Mutating a minibinder against an Alteromonadales galectin

The surface of this target, a galectin from Alteromonadales (possibly a single domain of it), posed a familiar chemical problem. Polar and charged groups are comfortable in water, so a binder has to repay the cost of covering them with well-placed partners and snug nonpolar contact.

Target sequence: MITDGELTLKSGFKYQVELHSVKTDSMGNLHGGTFKNNTDFQAQIKRDARTAGSWKAVQEMNIQFYYHGNTFHCDILVQDLLEDYPVFQVVKELSM

Starting minibinder, 86 residues: GREEIERVVKELDLDRMSFKERLAAARRIVAAAGGDVRAMGKRMGFKSKLDYVSFVMIIEMVAEYSSQEDEDGVDFALRTLKELLQ

All structures here were computed, and every outcome came from comparing predicted interfaces, with nothing measured. Each design was made from the best one so far, the incumbent, and all mutations were in the binder.

1. With tyrosine in place of Arg38 and leucine in place of Asp70, the target was predicted to be held more weakly. Helix 3 and a loop each lost a charge, but neither this design nor the starting one docked reliably, so no contact explained the result.

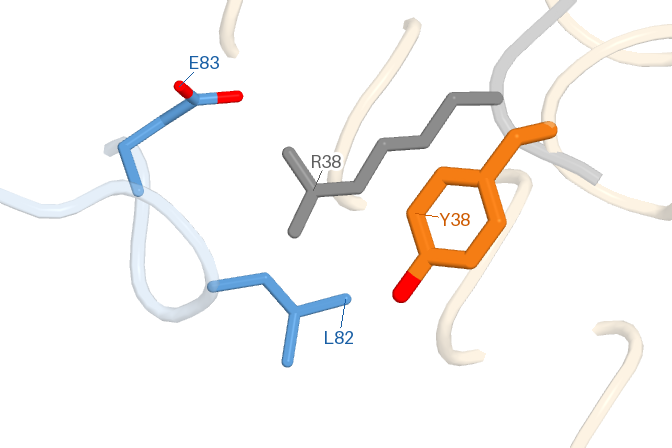
Tyrosine (orange) in place of binder Arg38 (gray), with target Leu82 and Glu83 in blue. Only one of the repeated predictions is pictured each time, with dashes for its possible hydrogen bonds; some don't hold up in repeat predictions, and the text doesn't count them.

2. Carrying glutamine in place of Lys49 and glutamate in place of Asp70, the modelled complex appeared less stable than the incumbent. Helix 4 lost a positive charge and the loop acid grew by one carbon, while the binder's placement stayed uncertain.

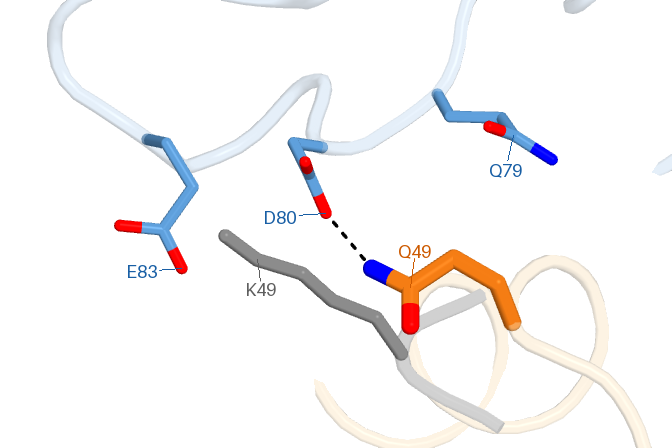
Glutamine in place of binder Lys49, with target Gln79, Asp80 and Glu83.

3. Lysine in place of Leu50, threonine in place of Val53 and arginine in place of Tyr65 weakened predicted affinity. All three made helix 4 more polar, perhaps removing surface suited to burial, though there was no dependable pose to check this against.

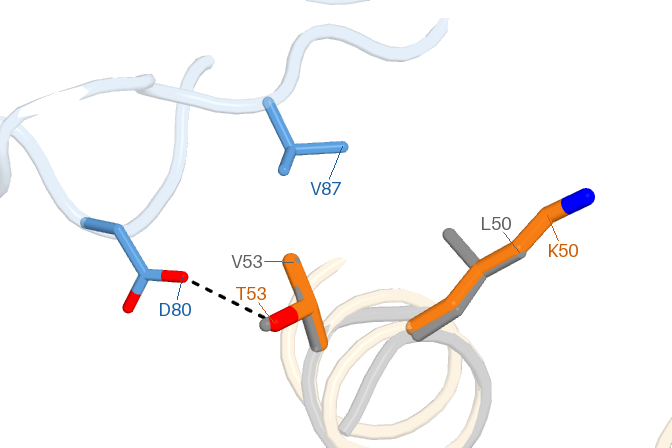
Lysine and threonine in place of binder Leu50 and Val53, with target Asp80 and Val87, the old binder laid onto the new pose.

4. Given glutamine in place of Leu50, leucine in place of Gly73 and methionine in place of Phe76, the binder was expected to grip more loosely. Helix 4 gained an amide, and helix 5 gained an aliphatic side chain but lost a ring. No clear interface emerged to show which mattered.

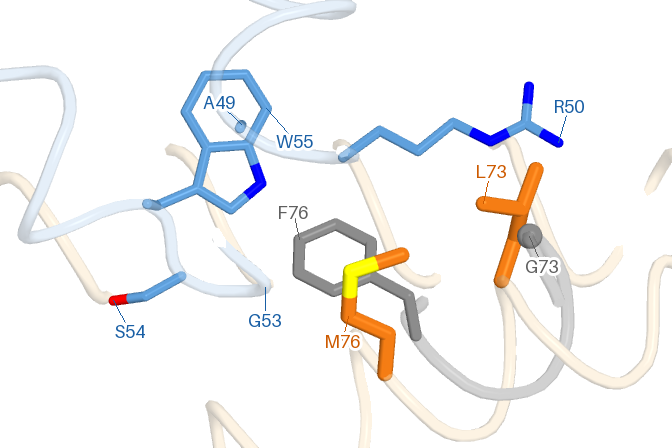
Leucine and methionine in place of binder Gly73 and Phe76, with target Ala49, Arg50 and Trp55.

5. With tyrosine in place of Ser54 and threonine in place of Phe76, the computed complex looked less stable than the incumbent. Adding a ring to helix 4 while taking one from helix 5 left the docking unresolved.

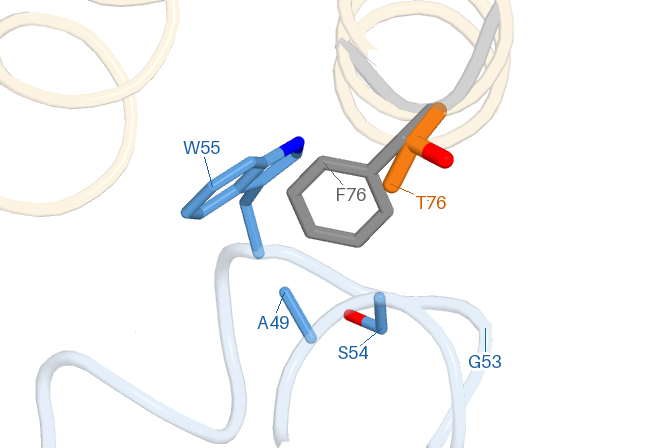
Threonine in place of binder Phe76, with target Ala49, Gly53, Ser54 and Trp55, the old binder laid onto the new pose.

6. Isoleucine in place of Val53 and tyrosine in place of Asp72 lowered predicted affinity. The extra nonpolar bulk on helices 4 and 5 produced no trustworthy contacts, and the starting sequence remained the incumbent.

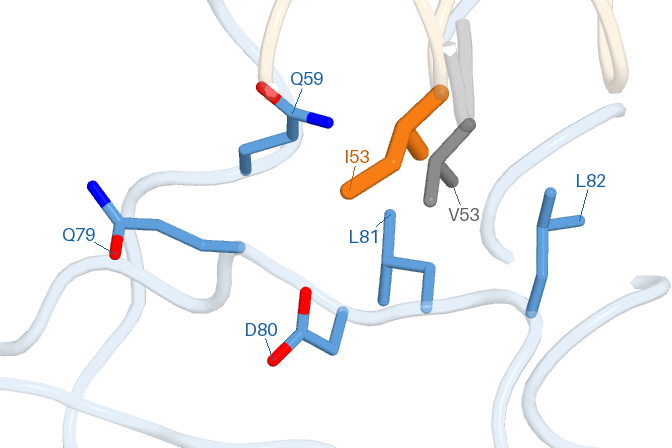
Isoleucine in place of binder Val53, with target Gln59, Gln79 and Leu82.

7. With isoleucine in place of Val37, lysine in place of Glu60 and glutamate in place of Thr80, the target was predicted to be held more tightly. A well-defined pose now appeared. Lys60 on helix 4 formed a salt bridge with target Glu83, which the old glutamate would probably have repelled. Glu80 on helix 5 lay against target Ser54 and Trp55 and hydrogen-bonded to the latter's backbone, while Ile37 on helix 3 made no consistent contact. No mutation could be credited individually, and all three were carried forward.

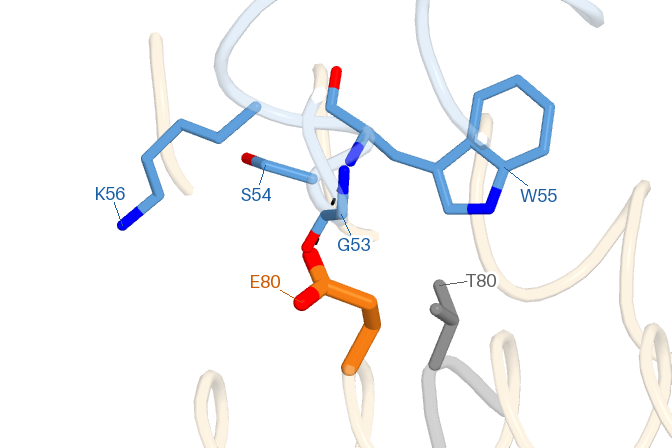
Glutamate in place of binder Thr80, with target Gly53, Ser54, Trp55 and Lys56.

8. Carrying leucine in place of Met57 and tryptophan in place of Ile58, the modelled complex appeared far less stable than the new incumbent. Both original helix 4 residues had rested on target Trp55, with Met57 also reaching target Leu81 and Leu82. The defined pose was lost, possibly because a branched chain and a bulky indole fitted this hydrophobic patch poorly.

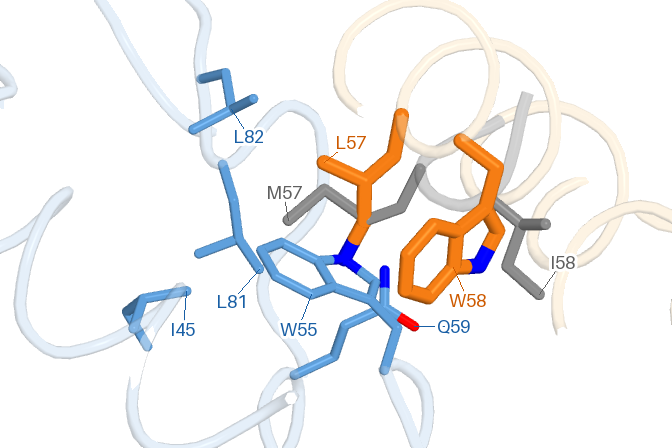
Leucine and tryptophan in place of binder Met57 and Ile58, with target Trp55, Leu81 and Leu82.

9. Tyrosine in place of Arg38, isoleucine in place of Met61 and tryptophan in place of Tyr65 sharply weakened predicted affinity. Arg38 had paired with target Asp80, Met61 had leaned on target Lys46 and Trp55, and Tyr65 had only grazed target Arg50 and Trp55. Losing the salt bridge or reshaping the packing could each explain why docking became unreliable.

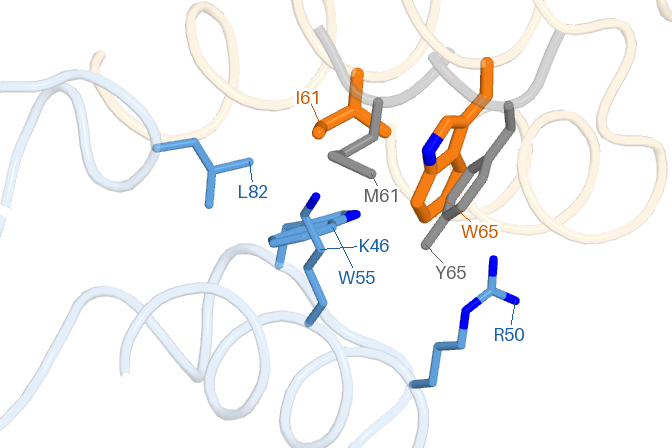
Isoleucine and tryptophan in place of binder Met61 and Tyr65, with target Lys46, Arg50 and Trp55.

10. Given phenylalanine in place of Leu50, tryptophan in place of Phe76 and valine in place of Leu84, the binder was expected to hold on far more weakly. Leu50 had sat against target Lys56 and Gln59, and Leu84 had just brushed that lysine. Phe76 had nestled among target Ala49, Arg50, Gly53, Ser54 and Trp55, where a helix runs into a loop. No firm pose survived, perhaps because one or both larger rings lacked room.

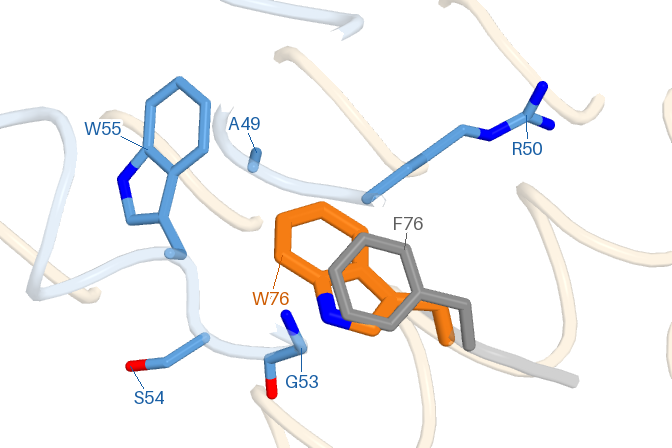
Tryptophan in place of binder Phe76, with target Ala49, Arg50, Gly53, Ser54 and Trp55.

11. With glutamate in place of Lys60 and threonine in place of Glu80, the computed complex looked far less stable than the incumbent. These reversions removed the groups that had bonded to target Glu83 and the backbone of target Trp55, and the pose became uncertain. Only Ile37 still differed from the start, so the earlier gain evidently needed Lys60, Glu80 or both.

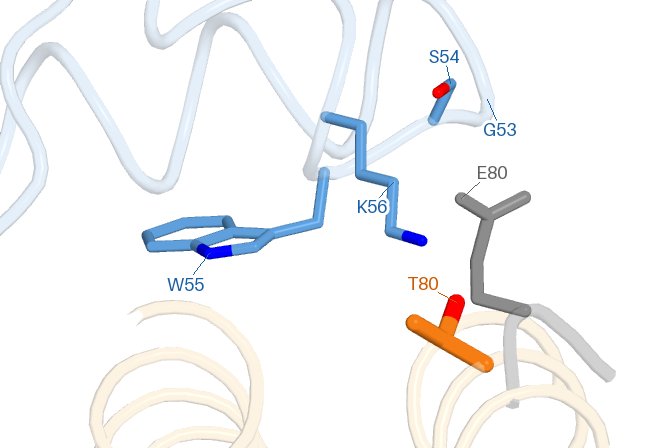
Threonine in place of binder Glu80, with target Ser54, Trp55 and Lys56.

12. Glutamate in place of Tyr52, phenylalanine in place of Met57 and threonine in place of Glu80 greatly reduced predicted affinity. Tyr52 on helix 4 had no regular partner, whereas the other two had both touched target Trp55. A rigid ring may have fitted worse than flexible methionine, or threonine may have missed the backbone hydrogen bond, but no reliable pose remained to tell.

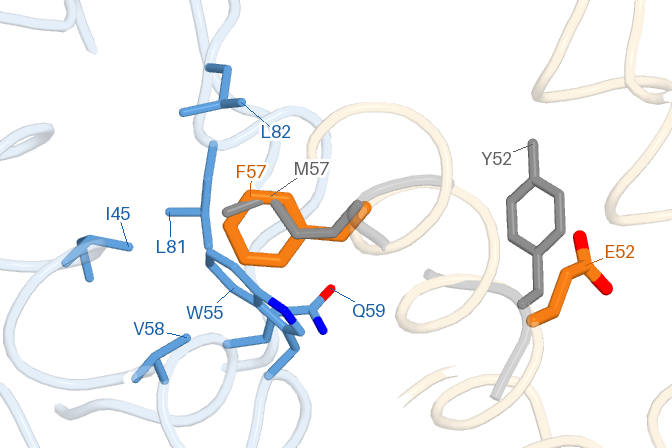
Glutamate and phenylalanine in place of binder Tyr52 and Met57, with target Trp55, Gln59 and Leu82.

13. With methionine in place of Arg38, glutamine in place of Glu64 and arginine in place of Glu80, a much looser hold was predicted. The first two mutations removed charges that had paired with target Asp80 and Lys46, respectively. The third put a hydrogen-bond donor where an acceptor had met the backbone of target Trp55. Any of these might have unsettled the docking.

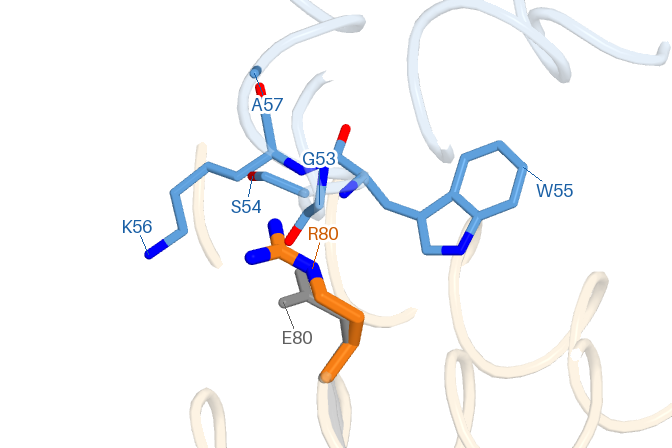
Arginine in place of binder Glu80, with target Ser54, Trp55 and Lys56, the variant laid onto the earlier design's pose.

14. Carrying glutamate in place of Tyr52 and aspartate in place of Glu80, the modelled complex appeared far more stable than the incumbent, and both mutations were kept. Binder Asp80 retained the contact with target Ser54 and the hydrogen bond to the backbone of target Trp55, though it no longer packed against that tryptophan. Position 52 still had no lasting contact, and binder Lys49 lost a hydrogen bond to target Gln89. The contacts therefore did not explain the gain, although a shorter acid might make the same bond at less cost in flexibility. Since Glu52 was tolerated here, design 12 more likely suffered from its other mutations.

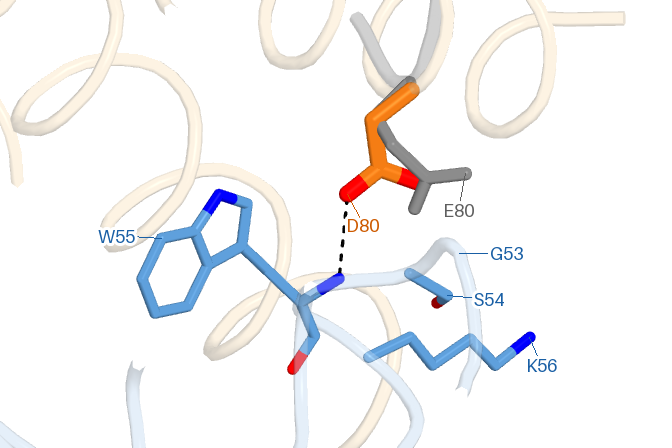
Aspartate in place of binder Glu80, with target Gly53, Ser54, Trp55 and Lys56.

15. Proline in place of Gly73 and alanine in place of Asp80 severely weakened predicted affinity. Gly73 had only skimmed target Arg50, but proline could have distorted helix 5. Alanine's methyl group could not accept a hydrogen bond from the backbone of target Trp55. Either change might account for the loss of a defined pose.

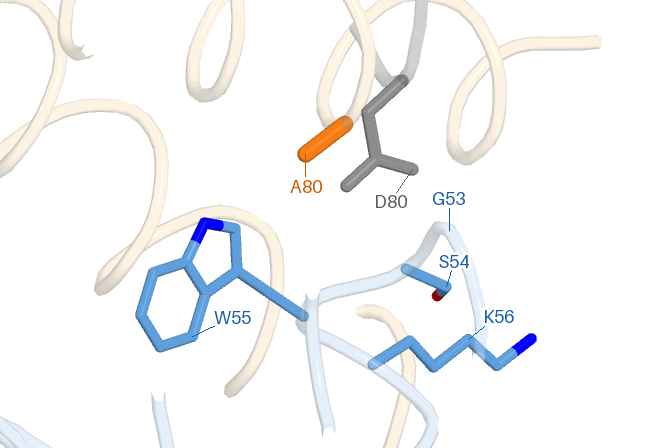
Alanine in place of binder Asp80, with target Ser54, Trp55 and Lys56.

16. Given glycine in place of Lys49, valine in place of Ile58 and arginine in place of Phe76, the binder was expected to grip far more weakly. Lys49 had lain along target Leu77 and Ile58 against target Trp55, and both were trimmed. Arginine also put a positive charge where the phenyl ring had met target Arg50. Lost packing and repulsion were both plausible reasons why no clear pose remained.

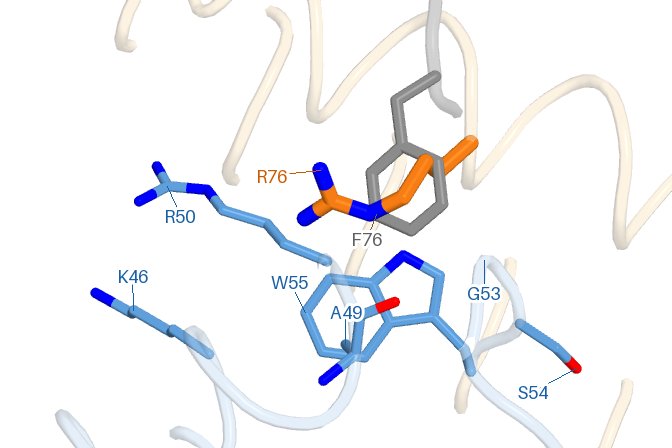
Arginine in place of binder Phe76, with target Lys46, Ala49, Arg50 and Trp55.

17. With phenylalanine in place of Met57, glutamine in place of Lys60 and threonine in place of Asp80, the computed complex looked far less stable than the incumbent. Met57 had fitted against target Trp55, Gln59 and Leu82, and Lys60 had bridged target Asp80 and Glu83, an ionic pairing that glutamine could not supply. The acid that bonded to the target's backbone was gone too. As in design 12, which shared Phe57 and Thr80, docking became uncertain with no single cause isolated.

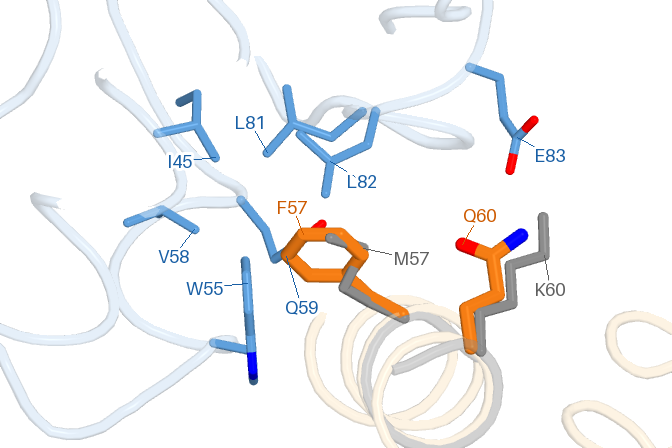
Phenylalanine and glutamine in place of binder Met57 and Lys60, with target Trp55, Leu82 and Glu83, the variant laid onto the earlier design's pose.

18. Phenylalanine in place of Leu50, aspartate in place of Lys60 and leucine in place of Tyr65 cut predicted affinity steeply. Leu50 had contacted target Lys56, Gln59 and Glu60, while Tyr65 had been peripheral. An acid facing target Asp80 and Glu83 was an obvious suspect for the lost pose, although Phe50, also present in design 10, could have contributed.

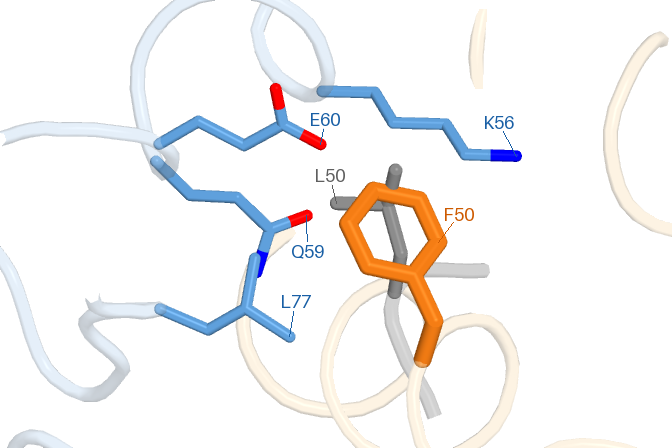
Phenylalanine in place of binder Leu50, with target Lys56, Gln59, Glu60 and Leu77.

The best overall was design 14, with a confidently modelled interface and far better predicted binding than the start. It carried isoleucine in place of Val37, glutamate in place of Tyr52, lysine in place of Glu60 and aspartate in place of Thr80.

Final sequence: GREEIERVVKELDLDRMSFKERLAAARRIVAAAGGDIRAMGKRMGFKSKLDEVSFVMIIKMVAEYSSQEDEDGVDFALRDLKELLQ

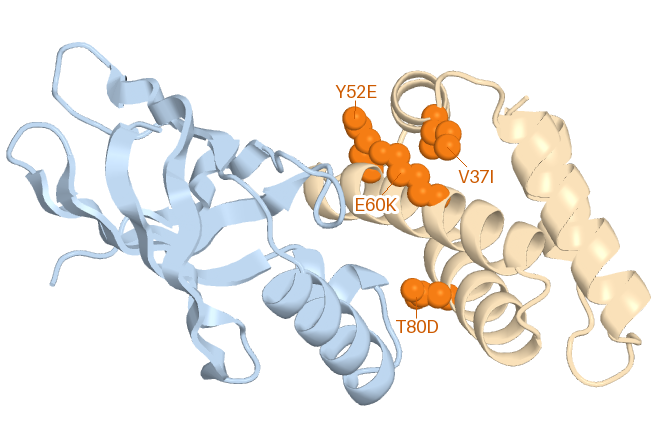
The whole final complex, with the target pale blue, the binder pale orange and the side chains that differ from the start as orange spheres.

The predictions favored a binder built around target Trp55. Binder Met57, Ile58 and Met61 covered it with aliphatic side chains, Phe76 set a phenyl ring against the neighboring helix and loop, and an acid at position 80, aspartate in the best design, bonded to its backbone. Binder Lys49, Leu50 and Val53 extended the packing toward target Gln59 and Leu77. Around this core the models favored complementary charges, with binder Arg38 and Lys60 facing the acidic loop of target Asp80 and Glu83, and binder Asp51 facing target Lys56.

The changes to avoid, by these predictions, were removing the positive charge at binder position 38 or 60, removing the acid at 80, putting aromatic rings at 50, 57 or 58, and replacing Phe76. Each was only ever tested alongside other mutations, so these cautions remained inferences.